Reading a Designed Interface: A Minibinder on a DUF4034 Domain

The target is a DUF4034 domain-containing protein from Cellvibrio, and the binder is a minibinder of 75 residues.

Target sequence: MSIYVSDLRAQIIKPCLEALGDFSDSNADLLLGTATQESLLREHHYYAERQGLGIYRITSEKHRDVWDKYLIQFPELASSVRGFASQQQFLKNPHQELISNWGYATAIAWMIYKSNNTELGKTVDVNGLAQLWAKCFDNGTGCVRNAEEFISTYCSTMNAEDNHKLVA

Starting binder sequence: MDEEVLERAYELAEEGLAVIKEGDEEAIKEYAEELKDFAEEYFDDDLFDELNNSGDKMLQYFIFLIDWAYWRFFP

Here is the predicted structure of the unmutated complex.
């Protein structure tokens, strides 16, 4: 991973949540922790047996389910999420958008949370975020989600980032 | 762009919401065929841009519906 987590949060996650009307520090931290747990922990995400696509490891089947079973019912959400995707080229390879378009991937990951939980945005500590991820982030991989792993990954990632500072 | 084409897109978007909410799989497939027929005749880059920049949520949703129909039924 060549991007630092602070850049992911500031340049991709926050603008995505703002465009969807759902920005809070809690929601941004949840998505940041989700991305780090799903992709940025290289040791356990299998260079050989990786499931799911892109930084959130969302399967092709789950990607279709989000459209078919959630977004299609909500014109405003559907149009907003579609707006993150490639304009005229989405249909050439819709699943490639999850891999290469991190803004779109973040929007889809957020829809997984919204479709699975009505109490988003109230948690401000890492333990609460880990419980939300473990309970609600069904990305289609079928992997068992252990809240303690989320906490360990999140804290370890924040410590590694302390040695990199963007100009303030 | 032709006002009649935009009015038809809006009508198709409203029809899509109703058909999908009702959940009859045969009606949904017939609706998707209607979207495909519309797209083959009218849906080019100019129409895409006009729908996308319209400021109207139902016209923007129509883009989603076109992509959804192709993706689900006509890959």
């Amino acid at each position: 991973m060549s991007i630092y987590v602070s850049d992911l949060r500031a340049q991709i996650i926050k603008p995505c949540l703002e465009a969807l009307g759902d920005f809070s520090d809690s929601n941004a931290d949840l998505l940041l922790g989700t991305a780090t747990q799903e992709s940025l922990l290289r040791e356990h995400h299998y260079y050989a047996e990786r499931q799911g696509l892109g930084i959130y490891r969302i399967t092709s089947e789950k990607h279709r389910d989000v459209w078919d079973k959630y977004l299609i019912q909500f014109p405003e959400l559907a149009s907003s999420v579609r707006g993150f995707a490639s304009q005229q080229q989405f249909l050439k390879n819709p699943h490639q958008e999850l891999i290469s378009n991190w803004g779109y991937a973040t929007a889809i990951a957020w829809m997984i949370y919204k479709s699975n939980n009505t109490e988003l945005g109230k948690t401000v500590d890492v333990n609460g975020l880990a419980q939300l991820w473990a309970k609600c982030f069904d990305n289609g991989t079928g992997c068992v989600r252990n809240a303690e792993e989320f906490i360990s990954t999140y804290c370890s990632t924040m410590n590694a980032e302390d040695n990199h500072k963007l100009v303030a | 762009m032709d006002e009649e084409v935009l009015e038809r897109a809006y009508e198709l978007a409203e029809e899509g919401l109703a058909v999908i909410k009702e959940g009859d799989e045969e009606a949904i497939k017939e609706y998707a065929e209607e979207l495909k027929d519309f797209a083959e005749e009218y849906f080019d880059d100019d129409l895409f841009d006009e729908l996308n920049n319209s400021g109207d949520k139902m016209l923007q949703y129509f883009i989603f519906l076109i992509d959804w129909a192709y993706w689900r039924f006509f890959p």

The site is a mostly helical patch of the target, running from His63 to His95. Its middle is greasy: Trp67, Leu71, Ile72, Pro75, Ala78, Phe90 and Leu91. Around these sit polar and charged residues, including Arg64, Asp68, Glu76, Arg82, Gln87 and Gln88. The binder covers the patch mainly with its fourth helix, where Tyr61, Phe64, Asp67, Trp68 and Trp71 make many of the contacts. Helix 1 adds Leu17 and Ile20, and helix 3 reaches the two glutamines. Every structure and every ranking below is computed, a judgment of predicted interface quality that no experiment has tested. Each variant is compared with the reference, meaning the best design so far, which at first is the starting design.

The first variant carries four mutations: D49S, Q60G, Y61R and L65I. In the reference, Asp49 on helix 3 hydrogen-bonds target Gln88. The other three positions are on helix 4: Gln60 lies lightly against target Ser79, Tyr61 touches Ile72, Pro75 and Ala78 while its side chain hydrogen-bonds the backbone of Ile72, and Leu65 also rests on Ile72. Together, the mutations are predicted to impair binding severely, so the reference stays. The model finds no reliable placement for the changed binder, which leaves no new contacts to read. An arginine among apolar target residues is a plausible problem, but four simultaneous changes cannot be separated.

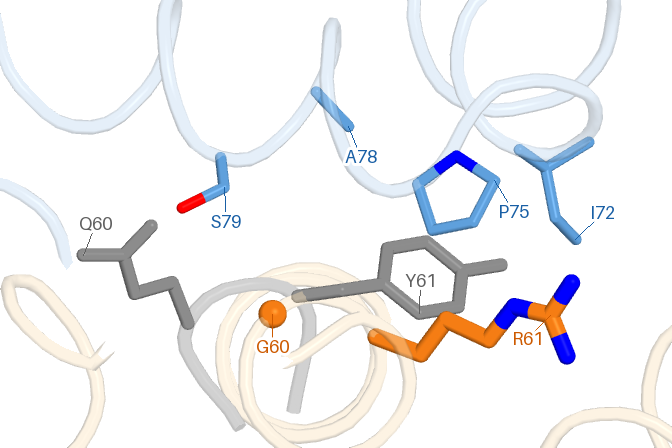
Y61R and Q60G beside target Ile72, Pro75, Ala78 and Ser79, with the old side chains in gray, the new ones in orange and the target's residues in blue. Dashes in these pictures mark polar contacts in a single prediction; the text goes by what most predictions agree on, which may be fewer bonds.

The next variant has one of those mutations alone, Y61R. The residue it replaces is the same tyrosine, in contact with target Ile72, Pro75 and Ala78 and hydrogen-bonded to the backbone of Ile72. This variant ranks far worse than the reference, which is kept. Again no dependable pose emerges. Y61R is therefore enough to cause a large predicted loss by itself, probably because it puts a positive charge where an aromatic ring had met an apolar surface.

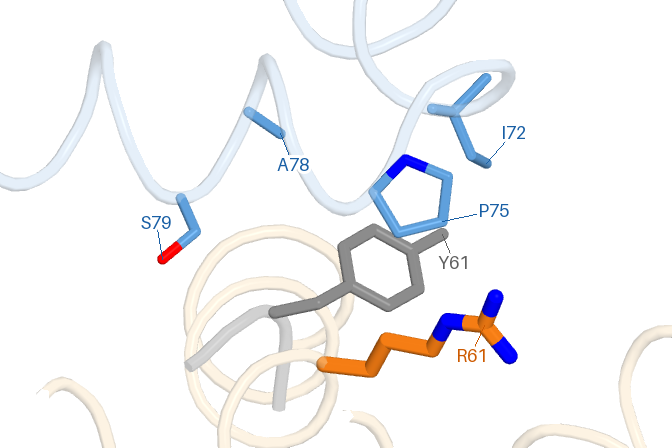
Y61R alone, shown with target Ile72, Pro75, Ala78 and Ser79.

D67M comes next, further along helix 4. Binder Asp67 forms a salt bridge with target Arg82 and also touches target Trp67, Phe90 and Leu91. Methionine here is predicted to diminish binding by a large margin, and the reference is unchanged. The binder is not placed with any confidence, so the contacts cannot explain the result. Losing the charge pair with Arg82 may contribute, but one failed substitution does not show that the charge is required.

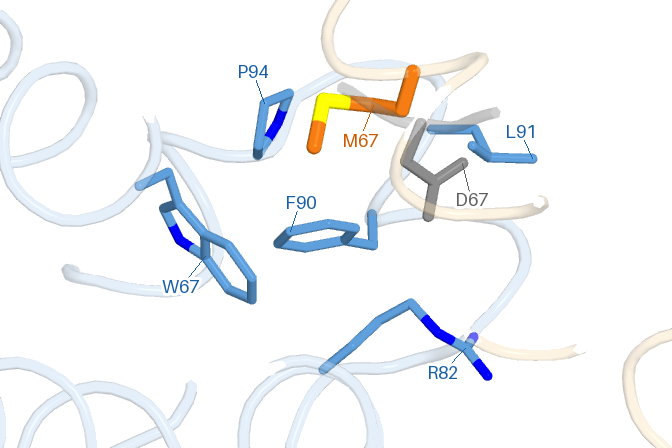
D67M near target Trp67, Arg82, Phe90, Leu91 and Pro94.

W71Y changes a large aromatic residue near the end of helix 4. Binder Trp71 spans target His63, Arg64, Trp67, Phe90, Pro94 and His95. With tyrosine there, predicted binding is much worse, and the reference holds. This time the pose can be read. Tyr71 keeps Arg64, Trp67, Pro94 and His95, and its side chain hydrogen-bonds the backbones of target Ser60 and Arg64, while binder Phe43 gains contact with Leu91. What goes missing is His63 and Phe90. The new hydrogen bonds apparently do not make up for that lost coverage.

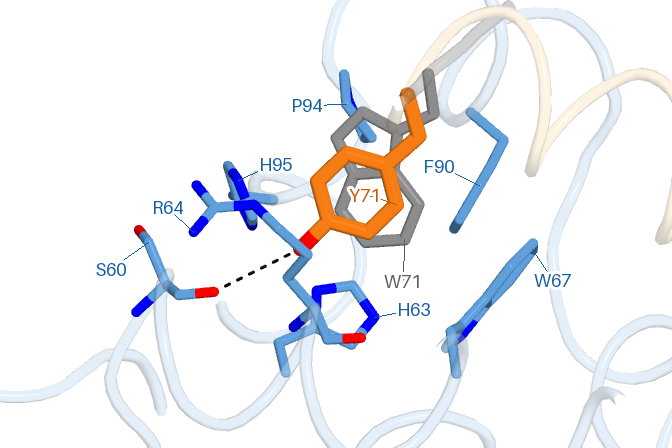
W71Y with target Ser60, His63, Arg64, Trp67, Phe90, Pro94 and His95.

R72K swaps one positive residue for another at the next position of helix 4. Arg72 has only a marginal contact with target Asp68. The lysine variant is predicted to improve binding and becomes the new reference. Lys72 now forms a salt bridge with Asp68. Since the charge itself is the same, the likely benefit is that it is now paired with the target's negative residue.

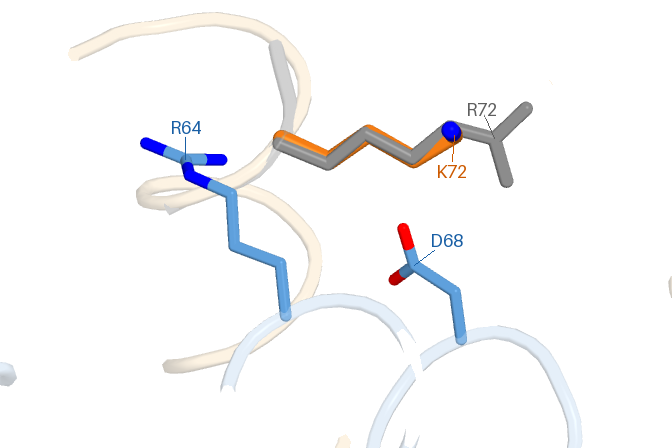
R72K beside target Arg64 and Asp68.

Four mutations are then made on that reference: F48Y, K57V, D67L and W71M. Phe48 on helix 3 touches target Arg82, Gln87 and Gln88. Lys57, at the start of helix 4, lies against target Glu76. Asp67 has its salt bridge with Arg82 and its contacts with Trp67, Phe90 and Leu91. Trp71 covers His63, Arg64, Trp67, Phe90, Pro94 and His95, and its backbone hydrogen-bonds Arg64. This variant ranks better, and all four mutations are carried forward. Tyr48 hydrogen-bonds Arg82 and still touches Gln87. Val57 reaches Pro75 as well as Glu76. Leu67 gives up the salt bridge but contacts Trp67, Arg82, Phe90 and Leu91. Met71 keeps every target contact of the tryptophan, including the backbone hydrogen bond. Elsewhere, Phe43 meets Gln87, Asn52 hydrogen-bonds Arg82, and the backbone of Tyr61 hydrogen-bonds Ser79, while Asp45 and Asp49 lose Gln88. More apolar contact may help on this greasy surface, but the gain belongs to the set, not to any one member.

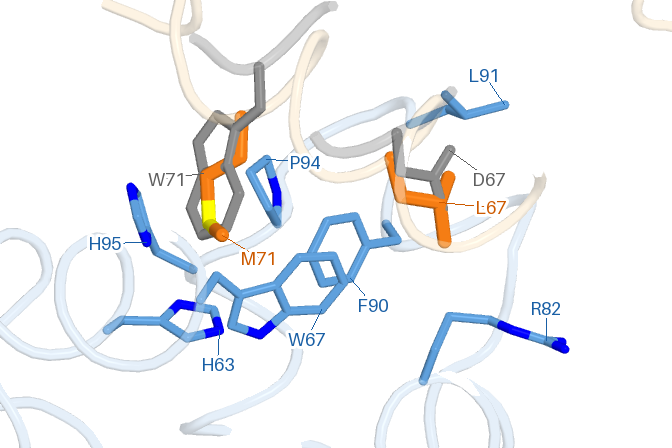
W71M and D67L with target His63, Trp67, Arg82, Phe90, Leu91, Pro94 and His95.

N52D is a small change on helix 3. In the current reference, binder Asn52 hydrogen-bonds target Arg82. The aspartate variant ranks about level with the reference, which is retained. Asp52 forms a salt bridge with Arg82 instead. One polar link to the same arginine replaces another, which may be why so little changes.

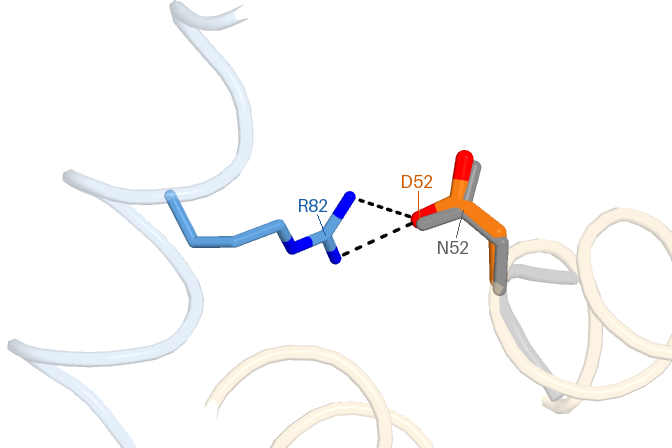
N52D facing target Arg82.

F64I alters the middle of helix 4. Binder Phe64 touches target Trp67, Leu71, Ile72, Ala78 and Arg82. Isoleucine is predicted to impair binding badly, and the reference stays in place. Ile64 still meets Trp67, Ala78 and Arg82 and adds Ser79, but it no longer reaches Leu71 or Ile72. Around it, Leu17 gains Gln73, Tyr48 gains Leu91 and Lys72 gains further contact with Asp68, while Phe43 loses Gln87, Tyr48 loses its hydrogen bond to Arg82 and Tyr61 loses Ala78. The smaller, non-aromatic side chain probably fills this apolar part of the site less well.

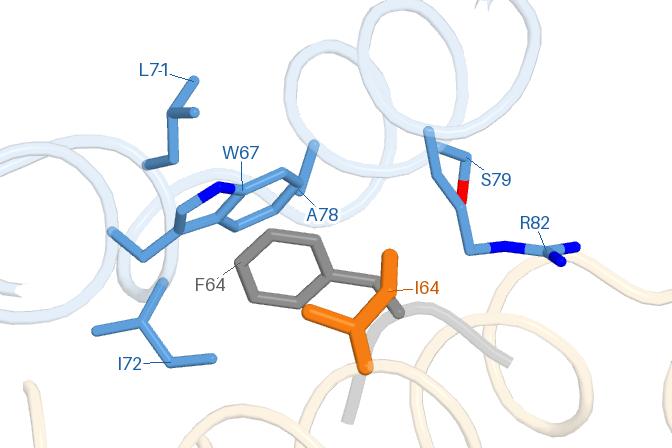
F64I among target Trp67, Leu71, Ile72, Ala78, Ser79 and Arg82.

Another set of four follows: F43L, D45Q, L67Y and W68R. Phe43, in a loop, touches target Gln87, and Asp45 on helix 3 just reaches Gln87 and Gln88. Leu67 contacts Trp67, Arg82, Phe90 and Leu91. Trp68 lies against target Trp67 and Ile72 and hydrogen-bonds Asp68. Combined, these mutations give a far worse predicted binder, and none is kept. With no trustworthy pose, the new contacts are unknown. Replacing the aromatic Trp68 with a charged residue may hurt, but the set does not isolate it.

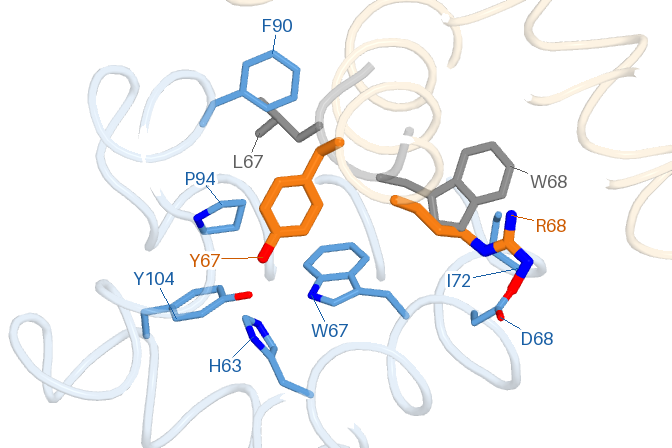
L67Y and W68R with target His63, Trp67, Asp68, Ile72, Phe90, Pro94 and Tyr104.

The next variant combines L17M, I63F, W68H and Y70E. Leu17 on helix 1 touches target Pro75, and Ile63 on helix 4 touches Arg82. Trp68 has the contacts just described. Tyr70 rests on Leu91, and its side chain hydrogen-bonds that residue's backbone. The outcome is a large predicted loss of binding, so the reference is not replaced. The model once more settles on no clear arrangement. Both W68H and Y70E remove a large aromatic side chain, yet nothing here shows which mutation matters.

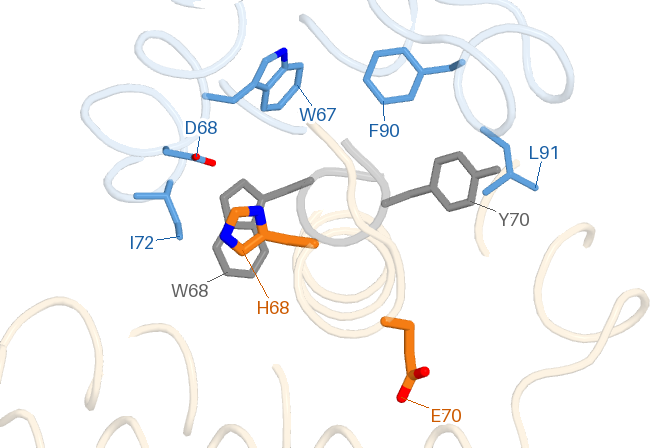
W68H and Y70E near target Trp67, Asp68, Ile72, Phe90 and Leu91.

V57Y, Y61W, Y70V and F74W are tried together. Val57 touches target Pro75 and Glu76. Tyr61 contacts Ile72, Pro75 and Ala78, with a side-chain hydrogen bond to the backbone of Ile72 and a backbone hydrogen bond to Ser79. Tyr70 meets Leu91 as before. Phe74, in the loop after helix 4, touches Asn93, Pro94 and His95, and its backbone hydrogen-bonds Arg64. The combination ranks worse, a plain loss rather than a collapse, and the reference remains. Tyr57 holds no stable contact with the target. Trp61 keeps its three neighbors and the Ser79 bond but loses the bond to Ile72. Val70 keeps only its contact with Leu91, and Trp74 trades His95 for Lys92. Gln60 gains a hydrogen bond to Arg82, while Met58 loses Pro75 and Leu65 loses Ile72. Fewer hydrogen bonds and less apolar contact may share the blame.

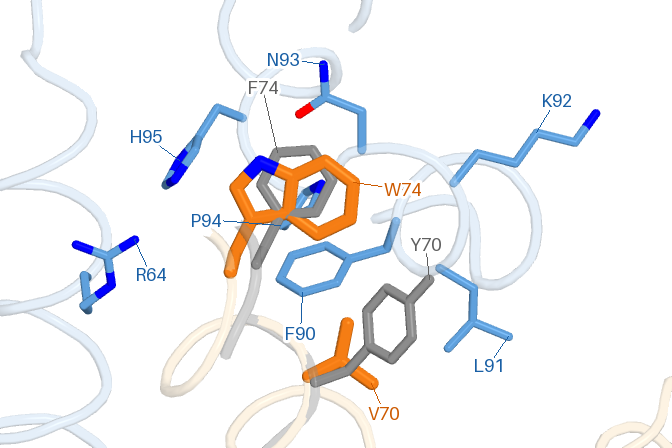
F74W and Y70V with target Arg64, Phe90, Leu91, Lys92, Asn93, Pro94 and His95.

L67D returns one position to its starting residue. Leu67 touches target Trp67, Arg82, Phe90 and Leu91. The change leaves the predicted ranking essentially where it was, and the leucine reference is kept. Asp67 recovers the salt bridge with Arg82 and keeps Trp67 and Phe90 but gives up Leu91. Lys72 gains contact with Asp68, Phe43 loses Gln87, and both Tyr48 and Asn52 lose their hydrogen bonds to Arg82. A charge pair seems to balance the lost contacts.

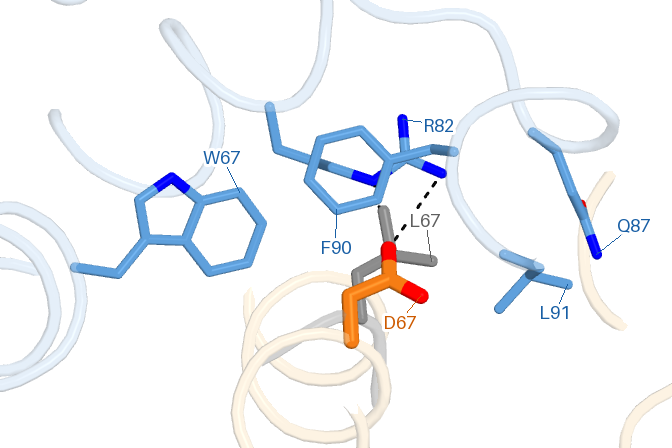
L67D near target Trp67, Arg82, Gln87, Phe90 and Leu91.

Y48F, V57K, L67A and M71W come as a group. Tyr48 hydrogen-bonds target Arg82 and touches Gln87, Val57 touches Pro75 and Glu76, and Leu67 has the contacts listed above. Met71 covers His63, Arg64, Trp67, Phe90, Pro94 and His95, with its backbone bonded to Arg64. The group is predicted to diminish binding greatly, and the reference survives. Phe48 touches Gln87 and Leu91 without the bond to Arg82. Lys57 keeps Glu76 and makes a backbone hydrogen bond to Ser79. Ala67 retains only Trp67 and Phe90. Trp71 hydrogen-bonds His95 but loses Phe90. Phe43, Phe64 and Tyr70 also lose Gln87, Arg82 and Leu91, respectively. The small alanine probably leaves apolar surface uncovered, though its share of the loss is unknown.

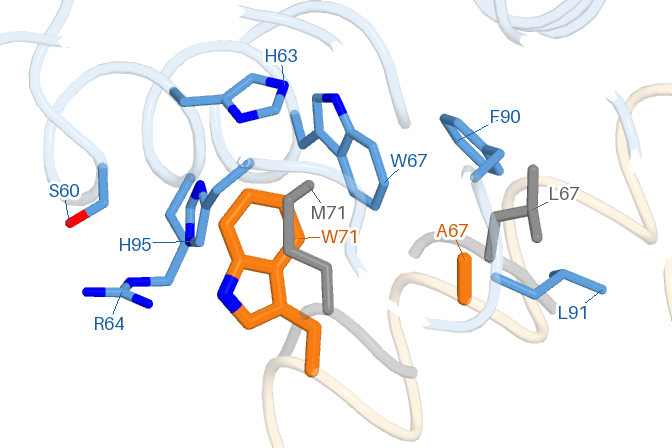
M71W and L67A with target Ser60, His63, Arg64, Trp67, Phe90, Leu91 and His95.

M71D tests a charge at the position where Met71 spans His63, Arg64, Trp67, Phe90, Pro94 and His95. Predicted binding falls sharply, and methionine stays. Asp71 forms a salt bridge with Arg64 and a hydrogen bond to His95, but its contacts with His63, Trp67, Phe90 and Pro94 are gone. Leu17 gains Gln73, the backbone of Val57 bonds Ser79, and Lys72 gains contact with Asp68. Phe43 loses Gln87, Tyr70 loses Leu91, and Phe74 loses its backbone bond to Arg64. The new polar links likely cannot replace so much apolar contact.

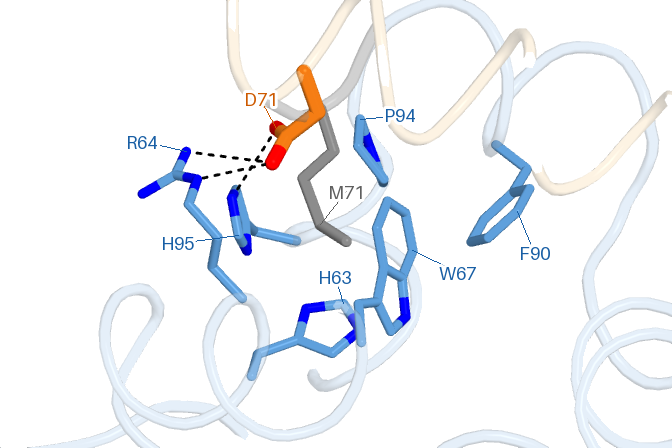
M71D beside target His63, Arg64, Trp67, Phe90, Pro94 and His95.

Y70D replaces the tyrosine that touches target Leu91 and hydrogen-bonds its backbone. The variant ranks about the same as the reference, which is not displaced. Asp70 has no lasting contact with the target. The backbone of Val57 gains a bond to Ser79 and Lys72 gains contact with Asp68, while Phe43 loses Gln87 and Met71 loses both His63 and its backbone bond to Arg64. These contacts do not clearly explain the even result. Perhaps Leu67, which still touches Leu91, covers enough of it.

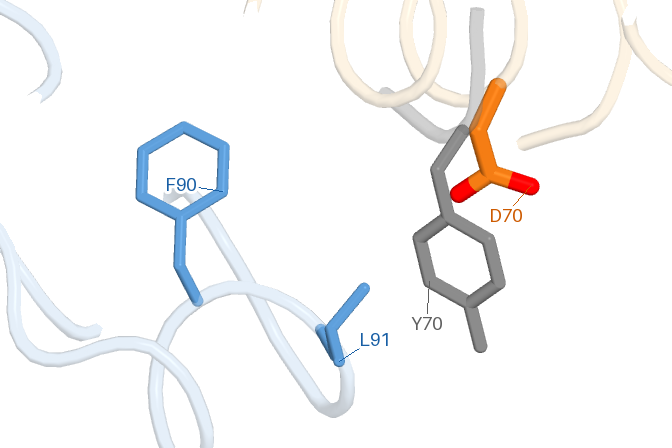
Y70D near target Phe90 and Leu91.

The best design overall is the reference carrying R72K, F48Y, K57V, D67L and W71M, which is predicted to bind better than the starting design.

Final binder sequence: MDEEVLERAYELAEEGLAVIKEGDEEAIKEYAEELKDFAEEYFDDDLYDELNNSGDVMLQYFIFLILWAYMKFFP

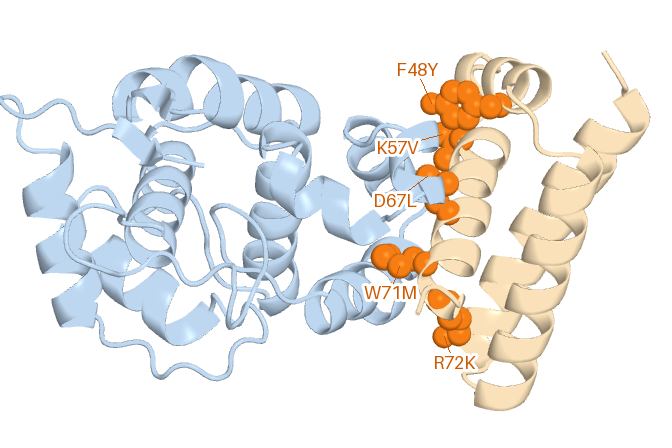
The whole final complex, with the target in pale blue, the binder in pale orange, and the side chains that differ from the start as orange spheres.

Taken together, the predictions favor a binder whose fourth helix lays broad, mostly apolar side chains over the target's greasy center. Position 61 favors tyrosine: arginine alone is very costly, and tryptophan appears only in a group that ranks worse. Position 64 favors phenylalanine over the smaller isoleucine. Position 71 needs a long or large side chain that reaches both His63 and Phe90. Methionine does so in the best design, while tyrosine and aspartate each fail alone despite new polar bonds. Position 72 favors lysine, paired with Asp68.

Other positions call for more caution. At 67, leucine and aspartate rank alike in the later reference, but methionine fails in the starting design; alanine and tyrosine appear only in failing groups. Asparagine and aspartate both suit position 52, facing Arg82, and position 70 tolerates aspartate. Trp68 is best left alone, although its replacements were never tested singly. Tyr48 and Val57 belong to a successful set, so their separate value is unknown. Above all, the predictions advise against trading wide apolar contact at the center for a charge or a few hydrogen bonds.